The target was a FabA/FabZ-type beta-hydroxyacyl-(acyl-carrier-protein) dehydratase from Hallella multisaccharivorax. Its site comprised a strand available for backbone pairing, flanked by loops and partly hydrophobic helical surfaces.

Target sequence: MMNILKNLLYKIDSNEASHDNTIFHIALIKDSWIYRAHFPGNPVTPGVCIVQTALELLEQIINCELEITEVKDIRFLHILSPVACPKVDFVFTTIINTGGDISTMVNVMKNNTTFAQLSFTARNIPNKEAK

Starting 94-residue minibinder: MIEINGFIIDPYEEEDGDEISYIIEIIFEDYIFIFETEDEEIYKSLIEEVISYLEKEKFSDSKEFKSKLLNPRGPFNPLSVFNYGVSFRMRRIR

Computed backbone of the complex, before any changes:
């Protein structure tokens, strides 16, 4: 697993699993160089960073390295600012393993605001302990 | 339908009685990338950005394009930084 953004853009405050959901409570790091670059004076979480964060959290759930192979639908509904919304939840509502393909649905939200909805499929990267 | 450096770009409208969706399909080798918005001004701006980007950049194959499109460390390109009003889909077509 390659944690590209963990502890650079976000920290995991806690996580919990219930019946059908796994929820990560995330703290955004407003002083990250990513926010200085995107954008100076107006920090906004890049869409690709939201996707990569979800992938890294899924890797933690599955405990293996993953790469995205298909995006069924990703919607960016509201701008996620680390100033306006320093804490955000990544809610994994489905995780289905079909022959090594991991499909998931993720809501990126806080209170009554949904910032993004992600539906994608990822596959285990087998190059790490290969024989 | 526009062809640039091996990319096929097909911007179009899709209607279903009540709503109009503005769609930009980008096909490169074995992948299709789809951007959709209900905002006509976002659609027009995105078409211009896509054309400009694909004219300037060179990619050896579709896996490289996918990797750069999804690269969280930048440089951020116009296709990867939209935070609202746009949906995105991607699949292999072979």
């Amino acid at each position: 697993m390659m944690n590209i953004l963990k502890n650079l853009l976000y920290k995991i405050d806690s996580n919990e699993a219930s019946h059908d959901n796994t929820i990560f409570h995330i703290a955004l790091i407003k002083d990250s160089w990513i926010y200085r670059a995107h954008f100076p004076g107006n920090p906004v979480t890049p869409g690709v960073c939201i996707v990569q964060t979800a992938l890294e959290l899924l890797e933690q759930i599955i405990n293996c390295e993953l790469e995205i192979t298909e995006v069924k639908d990703i919607r960016f509904l509201h701008i996620l600012s680390p100033v306006a919304c320093p804490k955000v939840d990544f809610v994994f509502t489905t995780i289905i393993n079909t022959g090594g393909d991991i499909s998931t649905m993720v809501n990126v939200m806080k209170n009554n605001t949904t910032f993004a909805q992600l539906s994608f499929t990822a596959r285990n990267i087998p190059n790490k302990e290969a024989k | 339908m526009i062809e640039i450096n091996g990319f096929i770009i097909d911007p179009y409208e899709e209607e279903d009685g009540d709503e109009i969706s503005y769609i930009i399909e980008i096909i490169f080798e074995d992948y299709i990338f789809i951007f959709e918005t209900e905002d006509e001004e976002i659609y027009k701006s995105l078409i211009e950005e896509v054309i400009s980007y694909l004219e300037k950049e060179k990619f050896s194959d579709s896996k490289e394009f996918k990797s750069k499109l999804l690269n969280p460390r930048g440089p951020f390109n116009p296709l990867s930084v939209f935070n609202y009003g746009v949906s995105f889909r991607m699949r292999r077509i072979r």

Nothing was assayed; all structures and effects on binding were predicted. The binder's fifth strand paired with target Val71, Ile74 and Phe76, while its preceding loop and second helix met the neighbouring surface. Each round introduced three mutations into the best binder so far, termed the reference, so no mutation's effect was isolated.

## Round 1

Val81Ile, Phe82Leu and Arg89Tyr came first. Val81 lacked steady contact, Phe82 grazed target Gly47 and Phe76, and Arg89 rested on target Lys72. The mutations greatly weakened predicted affinity. Leu82 gained a backbone hydrogen bond to target Gly47 and Tyr89 reached target Asp73, but binder Ser87 left target Arg75, a loss that hardly explained the decline.

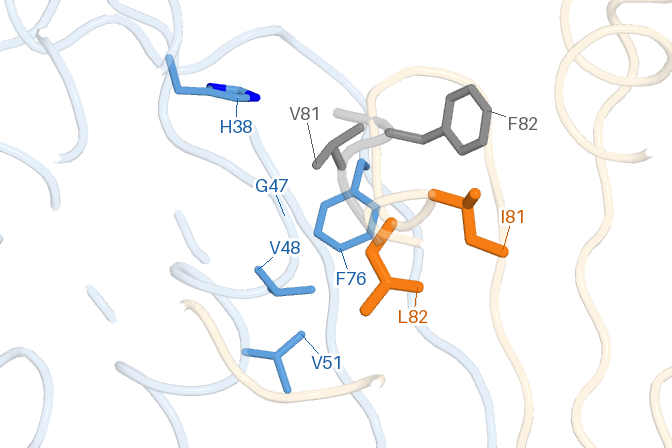
Phe82Leu and Val81Ile (old side chains gray, new orange) near target His38, Gly47 and Val48 (blue). These views use one predicted model apiece and draw its polar contacts as dashes; some don't hold up in repeat predictions, and the text doesn't count them.

## Round 2

Arg73Thr, Phe88His and Arg91Ile replaced residues that, respectively, brushed target Ile4 and Trp33, met Val71, and met Glu70. They yielded a far looser binder in the model. His88 shifted toward target Ile74 and Phe76, and Ile91 made no steady contact. Histidine may have been too polar for this hydrophobic patch.

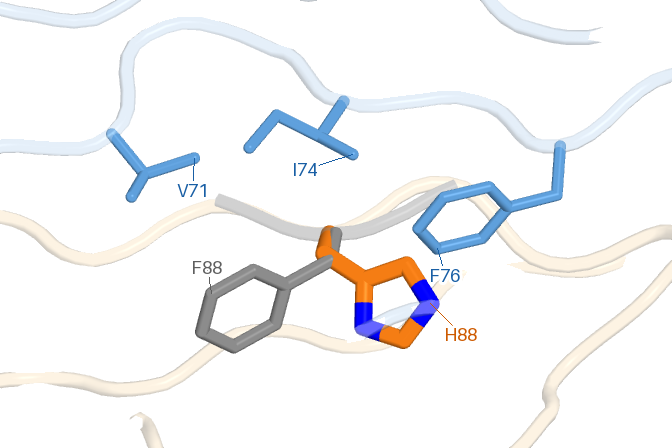
Phe88His beside target Val71, Ile74 and Phe76.

## Round 3

Asn83Ala removed an amide bonded to the backbone of target Thr45 and Gly47, while Phe88Ala and Arg89Lys shortened side chains on target Val71 and Lys72. Relative to the reference, predicted binding deteriorated. Those contacts faded although Ala88 still paired with target Ile74, suggesting that backbone pairing needed side-chain support.

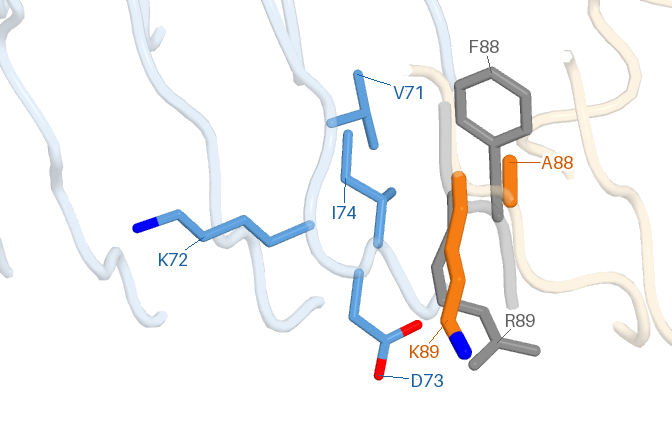
Phe88Ala and Arg89Lys opposite target Val71 to Ile74.

## Round 4

Arg89Ala, Met90Arg and Arg91Glu altered the stretch lying along target Glu70 to Lys72. They rendered the modelled binder much less adhesive. No reliable pose emerged; placing a charge where methionine had covered target Val71 was one possible cause.

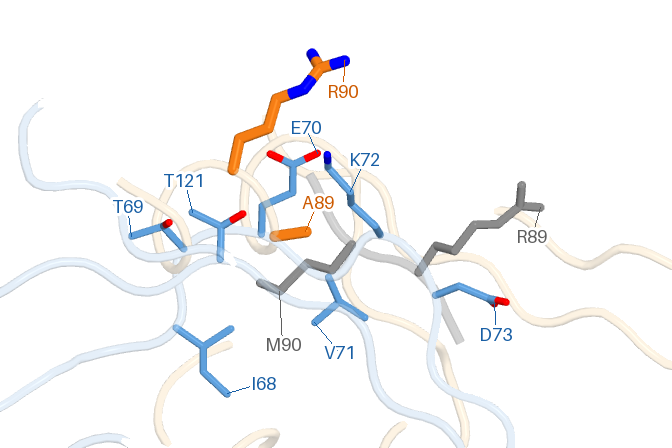
Met90Arg and Arg89Ala, overlaid on the reference pose, near target Ile68 to Asp73.

## Round 5

Val81Glu changed a position without steady contact, and Phe88Leu and Arg89Tyr the partners of target Val71 and Lys72. Introduced together, they severely impaired predicted binding. Glu81 reached target His38, but packing against target Val71 and Arg75 disappeared. Leucine perhaps lacked the reach of the phenyl ring.

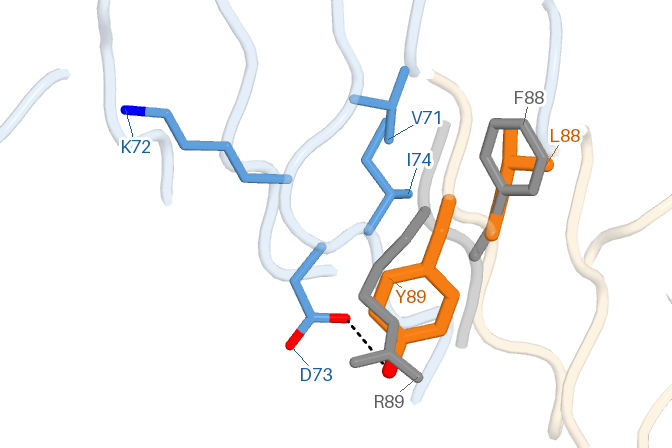
Phe88Leu and Arg89Tyr opposite target Val71 to Ile74.

## Round 6

Tyr84Phe modified the ring against target Leu77, His78 and Ile79, while Phe88Gln and Arg89Pro replaced the neighbours of target Val71 and Lys72. Computed affinity fell sharply, and the binder could not be placed with confidence. Proline, lacking a backbone amide hydrogen, may have distorted the pairing strand.

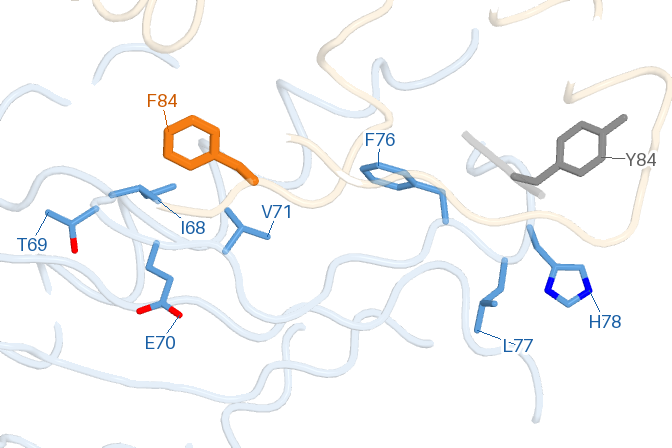
Tyr84Phe, overlaid on the reference pose, with target Phe76, Leu77 and His78.

## Round 7

Asn83Thr, Ser87Gly and Phe88Glu affected contacts with target Thr45 and Gly47, Arg75, and Val71, respectively. They yielded a much looser predicted binder, again without a dependable pose. Flexible glycine and a carboxylate facing hydrophobic residues plausibly undermined strand pairing.

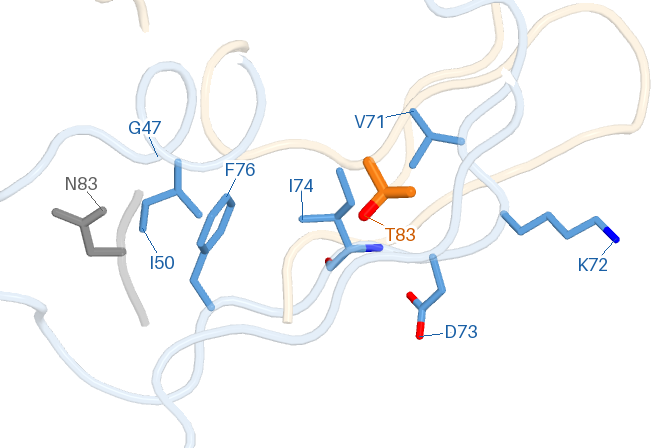
Asn83Thr, overlaid on the reference pose, with target Gly47, Ile74 and Phe76.

## Round 8

Leu69Trp and Phe82Tyr enlarged residues skimming target Val48, and Gly47 and Phe76, respectively; Phe76Thr removed a ring from target His38 and Pro46. Modelled binding deteriorated against the reference. Thr76 held no steady contact and the larger residues stayed peripheral, apparently leaving the lost packing uncompensated.

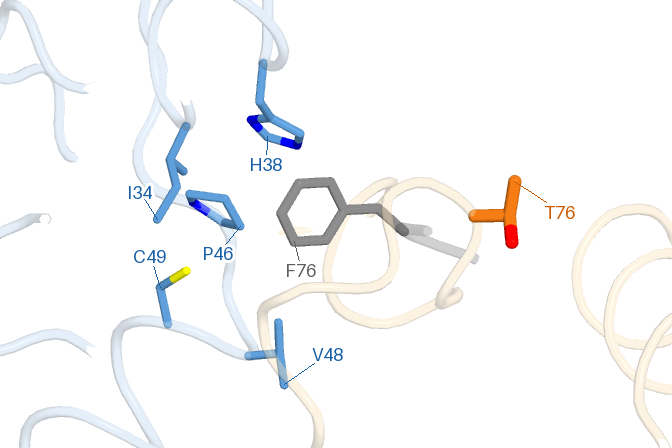
Phe76Thr near target His38 and Pro46.

## Round 9

Leu69Phe, Pro72Lys and Tyr84Arg changed residues that grazed target Val48, rested on Leu5 and Gln52, and covered Leu77 to Ile79, respectively. The binder was predicted to adhere far less well. Lys72 moved to target Ile4 and the Leu66 backbone, and Arg84 kept only target Ile79. Losing proline's rigidity may have unsettled the loop.

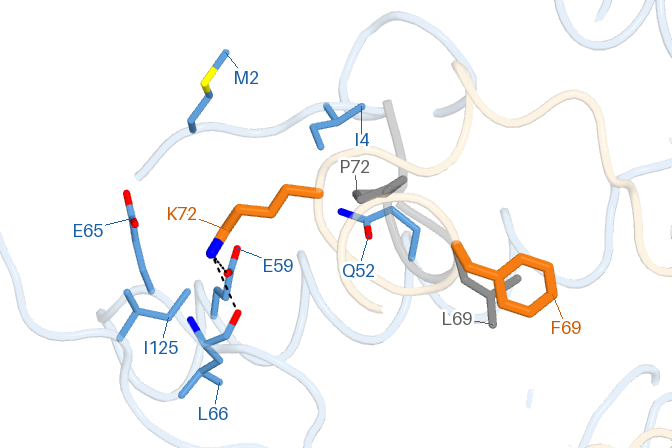
Pro72Lys and Leu69Phe near target Ile4, Gln52 and Leu66, with the old binder overlaid on the new pose.

## Round 10

Phe76Leu and Phe88Trp replaced the rings on target His38 and Pro46, and on Val71; Val81Thr changed an unengaged position. Together they impaired predicted binding. Trp88 lay against target Val71 and Ile74, but Leu76 disengaged and Thr81 made only glancing contact, so lost loop packing possibly outweighed any gain.

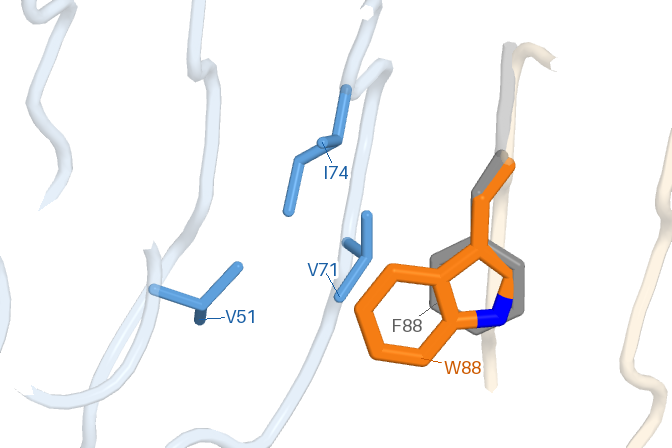
Phe88Trp beside target Val51, Val71 and Ile74.

## Round 11

Arg73Glu and Phe82Ser changed residues lightly touching the target around Trp33 and Gly47, and Tyr84Glu the ring over Leu77 to Ile79. They weakened computed affinity. Glu73 lost contact and Glu84 no longer reached target Ile79; carboxylates probably suited these largely nonpolar surfaces poorly.

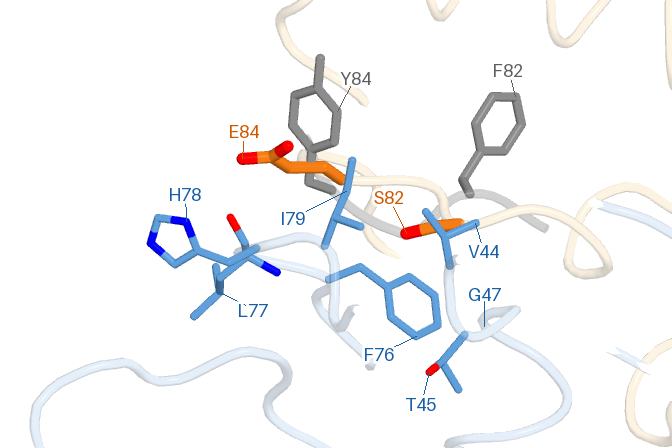
Tyr84Glu and Phe82Ser near target Gly47 and Phe76 to Ile79.

## Round 12

Asn71Arg, Tyr84Arg and Phe88Met replaced residues that brushed target Val48, covered Leu77 to Ile79, and met Val71, respectively. They produced a far looser modelled binder. Arg71 bonded to the target's Leu66 backbone and Met88 preserved its predecessor's contacts, but Arg84 disengaged, again suggesting that a long, charged side chain fitted badly there.

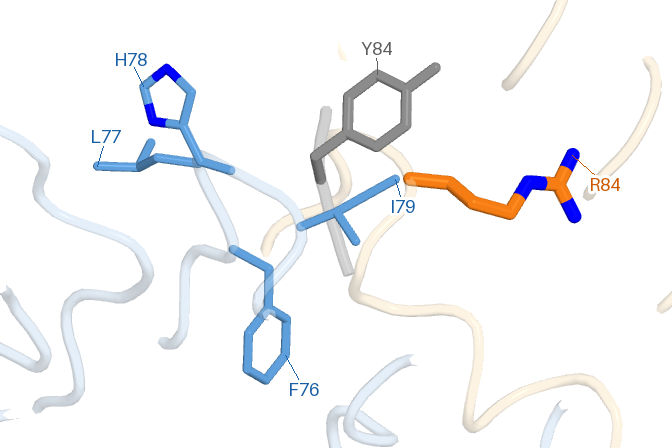
Tyr84Arg near target Phe76 to Ile79.

## Round 13

Leu69Val, Phe76Ile and Asn83Asp affected a marginal contact with target Val48, packing against His38 and Pro46, and bonds to Thr45 and Gly47. Predicted binding deteriorated. Both that packing and those bonds vanished, the latter presumably because aspartate cannot donate hydrogen bonds to backbone carbonyls.

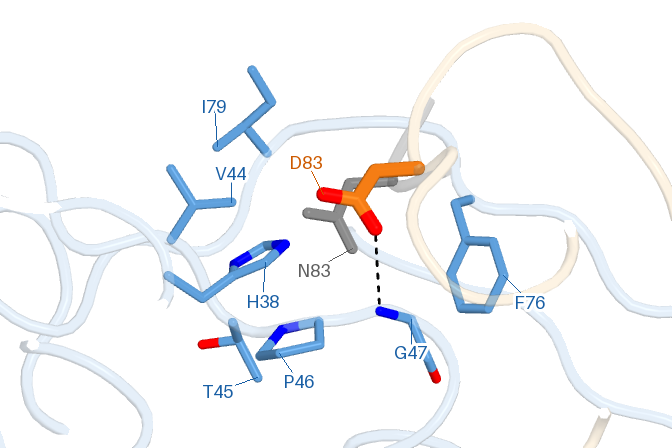
Asn83Asp near target Thr45, Gly47 and Phe76.

## Round 14

Phe76Asn, Asn83Gln and Tyr84Trp changed loop residues engaging the target around His38, Thr45 and His78, respectively. They left the modelled binder much less adhesive. Trp84 bonded to the target's Thr45 backbone and extended to its Leu80 and Phe115, but Asn76 and Gln83 lost their predecessors' interactions. The broader indole contact apparently could not compensate.

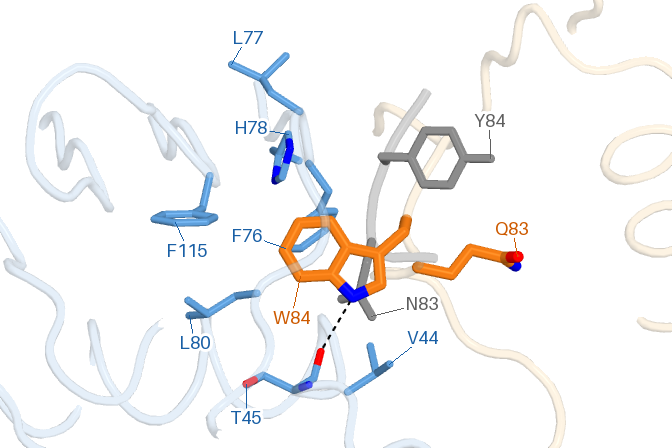
Tyr84Trp and Asn83Gln near target Thr45, His78, Leu80 and Phe115.

## Round 15

Tyr31Met and Leu70Phe replaced residues grazing target Thr69 and Val48, and Lys63Arg one without steady contact. Together they improved predicted binding, and this variant became the reference. Phe70 settled against target Val51 and Ile68, while binder Arg63 and Lys66 formed salt bridges with target Glu67; Met31 remained marginal. Hydrophobic packing and complementary charge probably anchored the helix, despite Arg63 approaching the like-charged target Lys128.

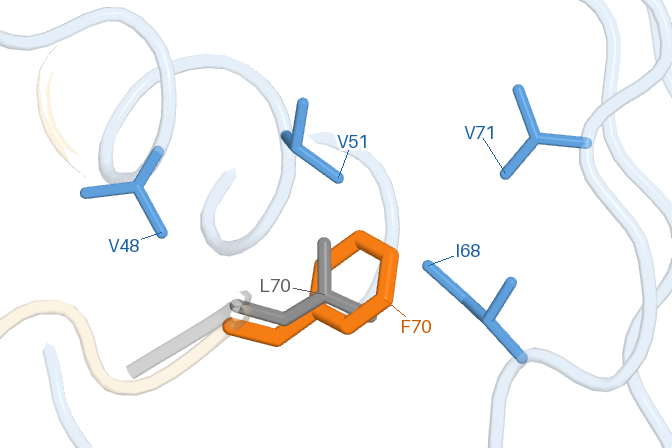
Leu70Phe among target Val48, Val51, Ile68 and Val71.

## Round 16

Arg73Asp, Phe76Leu and Val81Tyr followed. In the new reference, Arg73 lay on target Ile4 and Trp33, binder Phe76 lacked steady contact, and Val81 skimmed target Pro46. Computed affinity weakened. Leu76 and Tyr81 both engaged target His38, but Asp73 retained only a slight touch on target Trp33, perhaps missing arginine's long aliphatic stem.

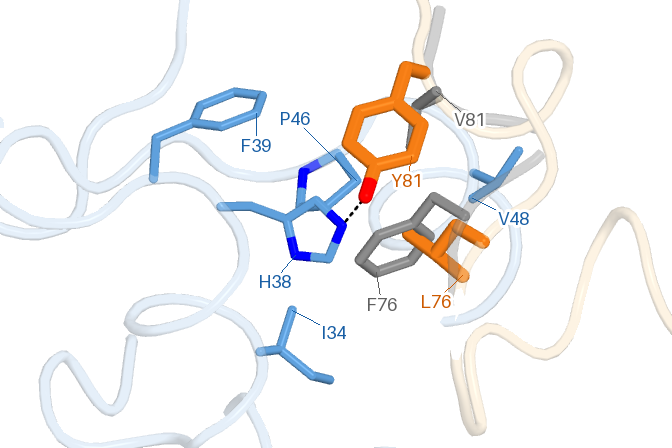
Val81Tyr and Phe76Leu near target His38, Phe39 and Pro46.

## Round 17

Lys66Tyr replaced a residue bonded to target Glu67 and Ile68, Val81Gln one brushing Pro46, and Asn83Tyr one bonded to Gly47. They yielded a far looser predicted binder. Tyr66 kept the bond to target Ile68 but lost the salt bridge, binder Phe70 slipped off that isoleucine, and Tyr83 disengaged. Both helix and loop probably lost their grip.

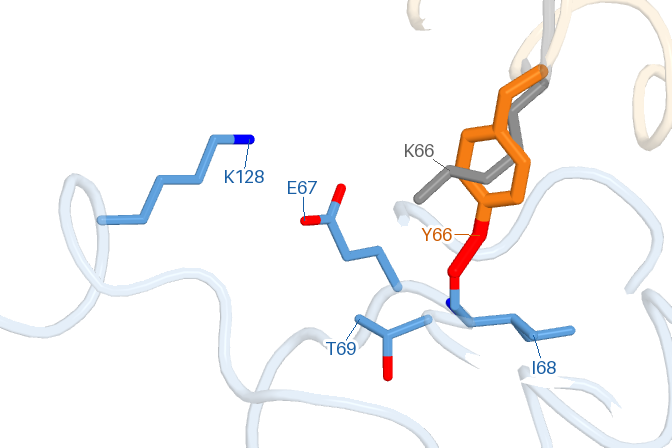
Lys66Tyr beside target Glu67, Ile68 and Thr69.

## Round 18

Ser67Arg changed an unengaged helix position; Phe82Ala removed a ring grazing target Gly47, Val48 and Phe76, and Tyr84Ala one resting on target Leu77 and His78. Predicted binding improved over the reference, and the mutations were retained. Binder Ala82 and Leu79 gained backbone hydrogen bonds with target Gly47 and Val48, respectively, and Ala84 fitted against target His78 and Ile79. Arg67 made no steady contact. Smaller side chains may have let the loop lie closer.

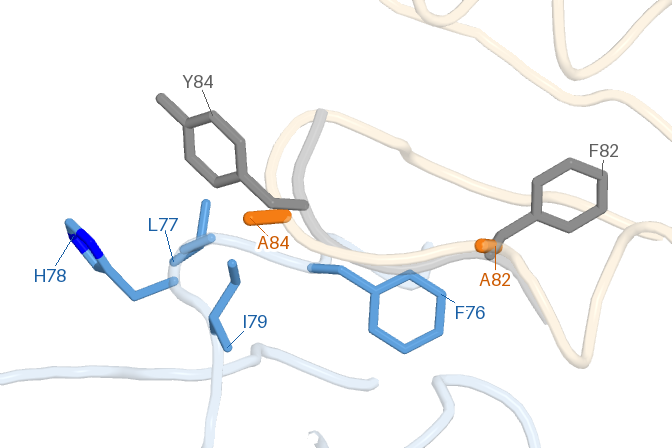
Tyr84Ala and Phe82Ala near target Phe76 to Ile79.

## Requirements of the site

The best design, from round 18, combined Tyr31Met, Lys63Arg, Ser67Arg, Leu70Phe, Phe82Ala and Tyr84Ala, and was predicted to bind far better than the starting binder.

Final sequence: MIEINGFIIDPYEEEDGDEISYIIEIIFEDMIFIFETEDEEIYKSLIEEVISYLEKEKFSDSREFKRKLFNPRGPFNPLSVANAGVSFRMRRIR

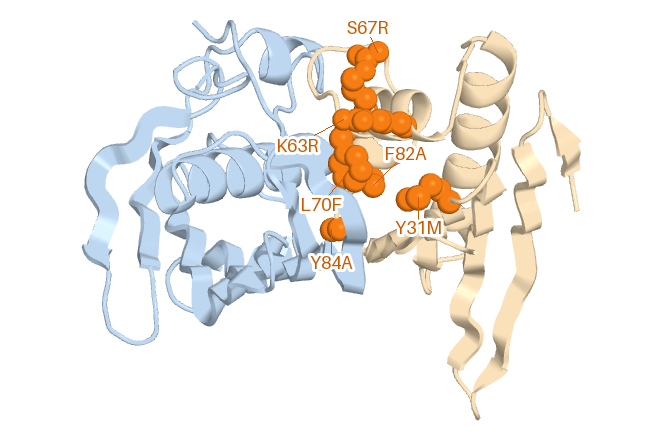
The final complex, with the target pale blue, the binder pale orange and mutated side chains as orange spheres.

The predictions favored a binder strand, Gly85 to Met90, paired with target Val71, Ile74 and Phe76, with hydrophobic Phe88 and Met90 covering target Val71 and Arg89 bridging to target Asp73. On the binder's helix, they favored positive residues at 63 and 66 facing target Glu67, and an aromatic ring at 70 against target Val51 and Ile68.

In the binder's loop, the preferred design kept Pro72 and Arg73 near target Ile4, and Phe76 near target His38, while alanines at 82 and 84 accompanied backbone bonding to target Gly47 and Val48. Every variant replacing binder Phe76, Asn83, Phe88 or Arg89 fared worse, although Asn83 was not among the final contacts. Because mutations were always combined, these preferences remained inferences, but the predictions argued against charge at binder position 84, polar residues at 88, and new proline or glycine within the pairing strand.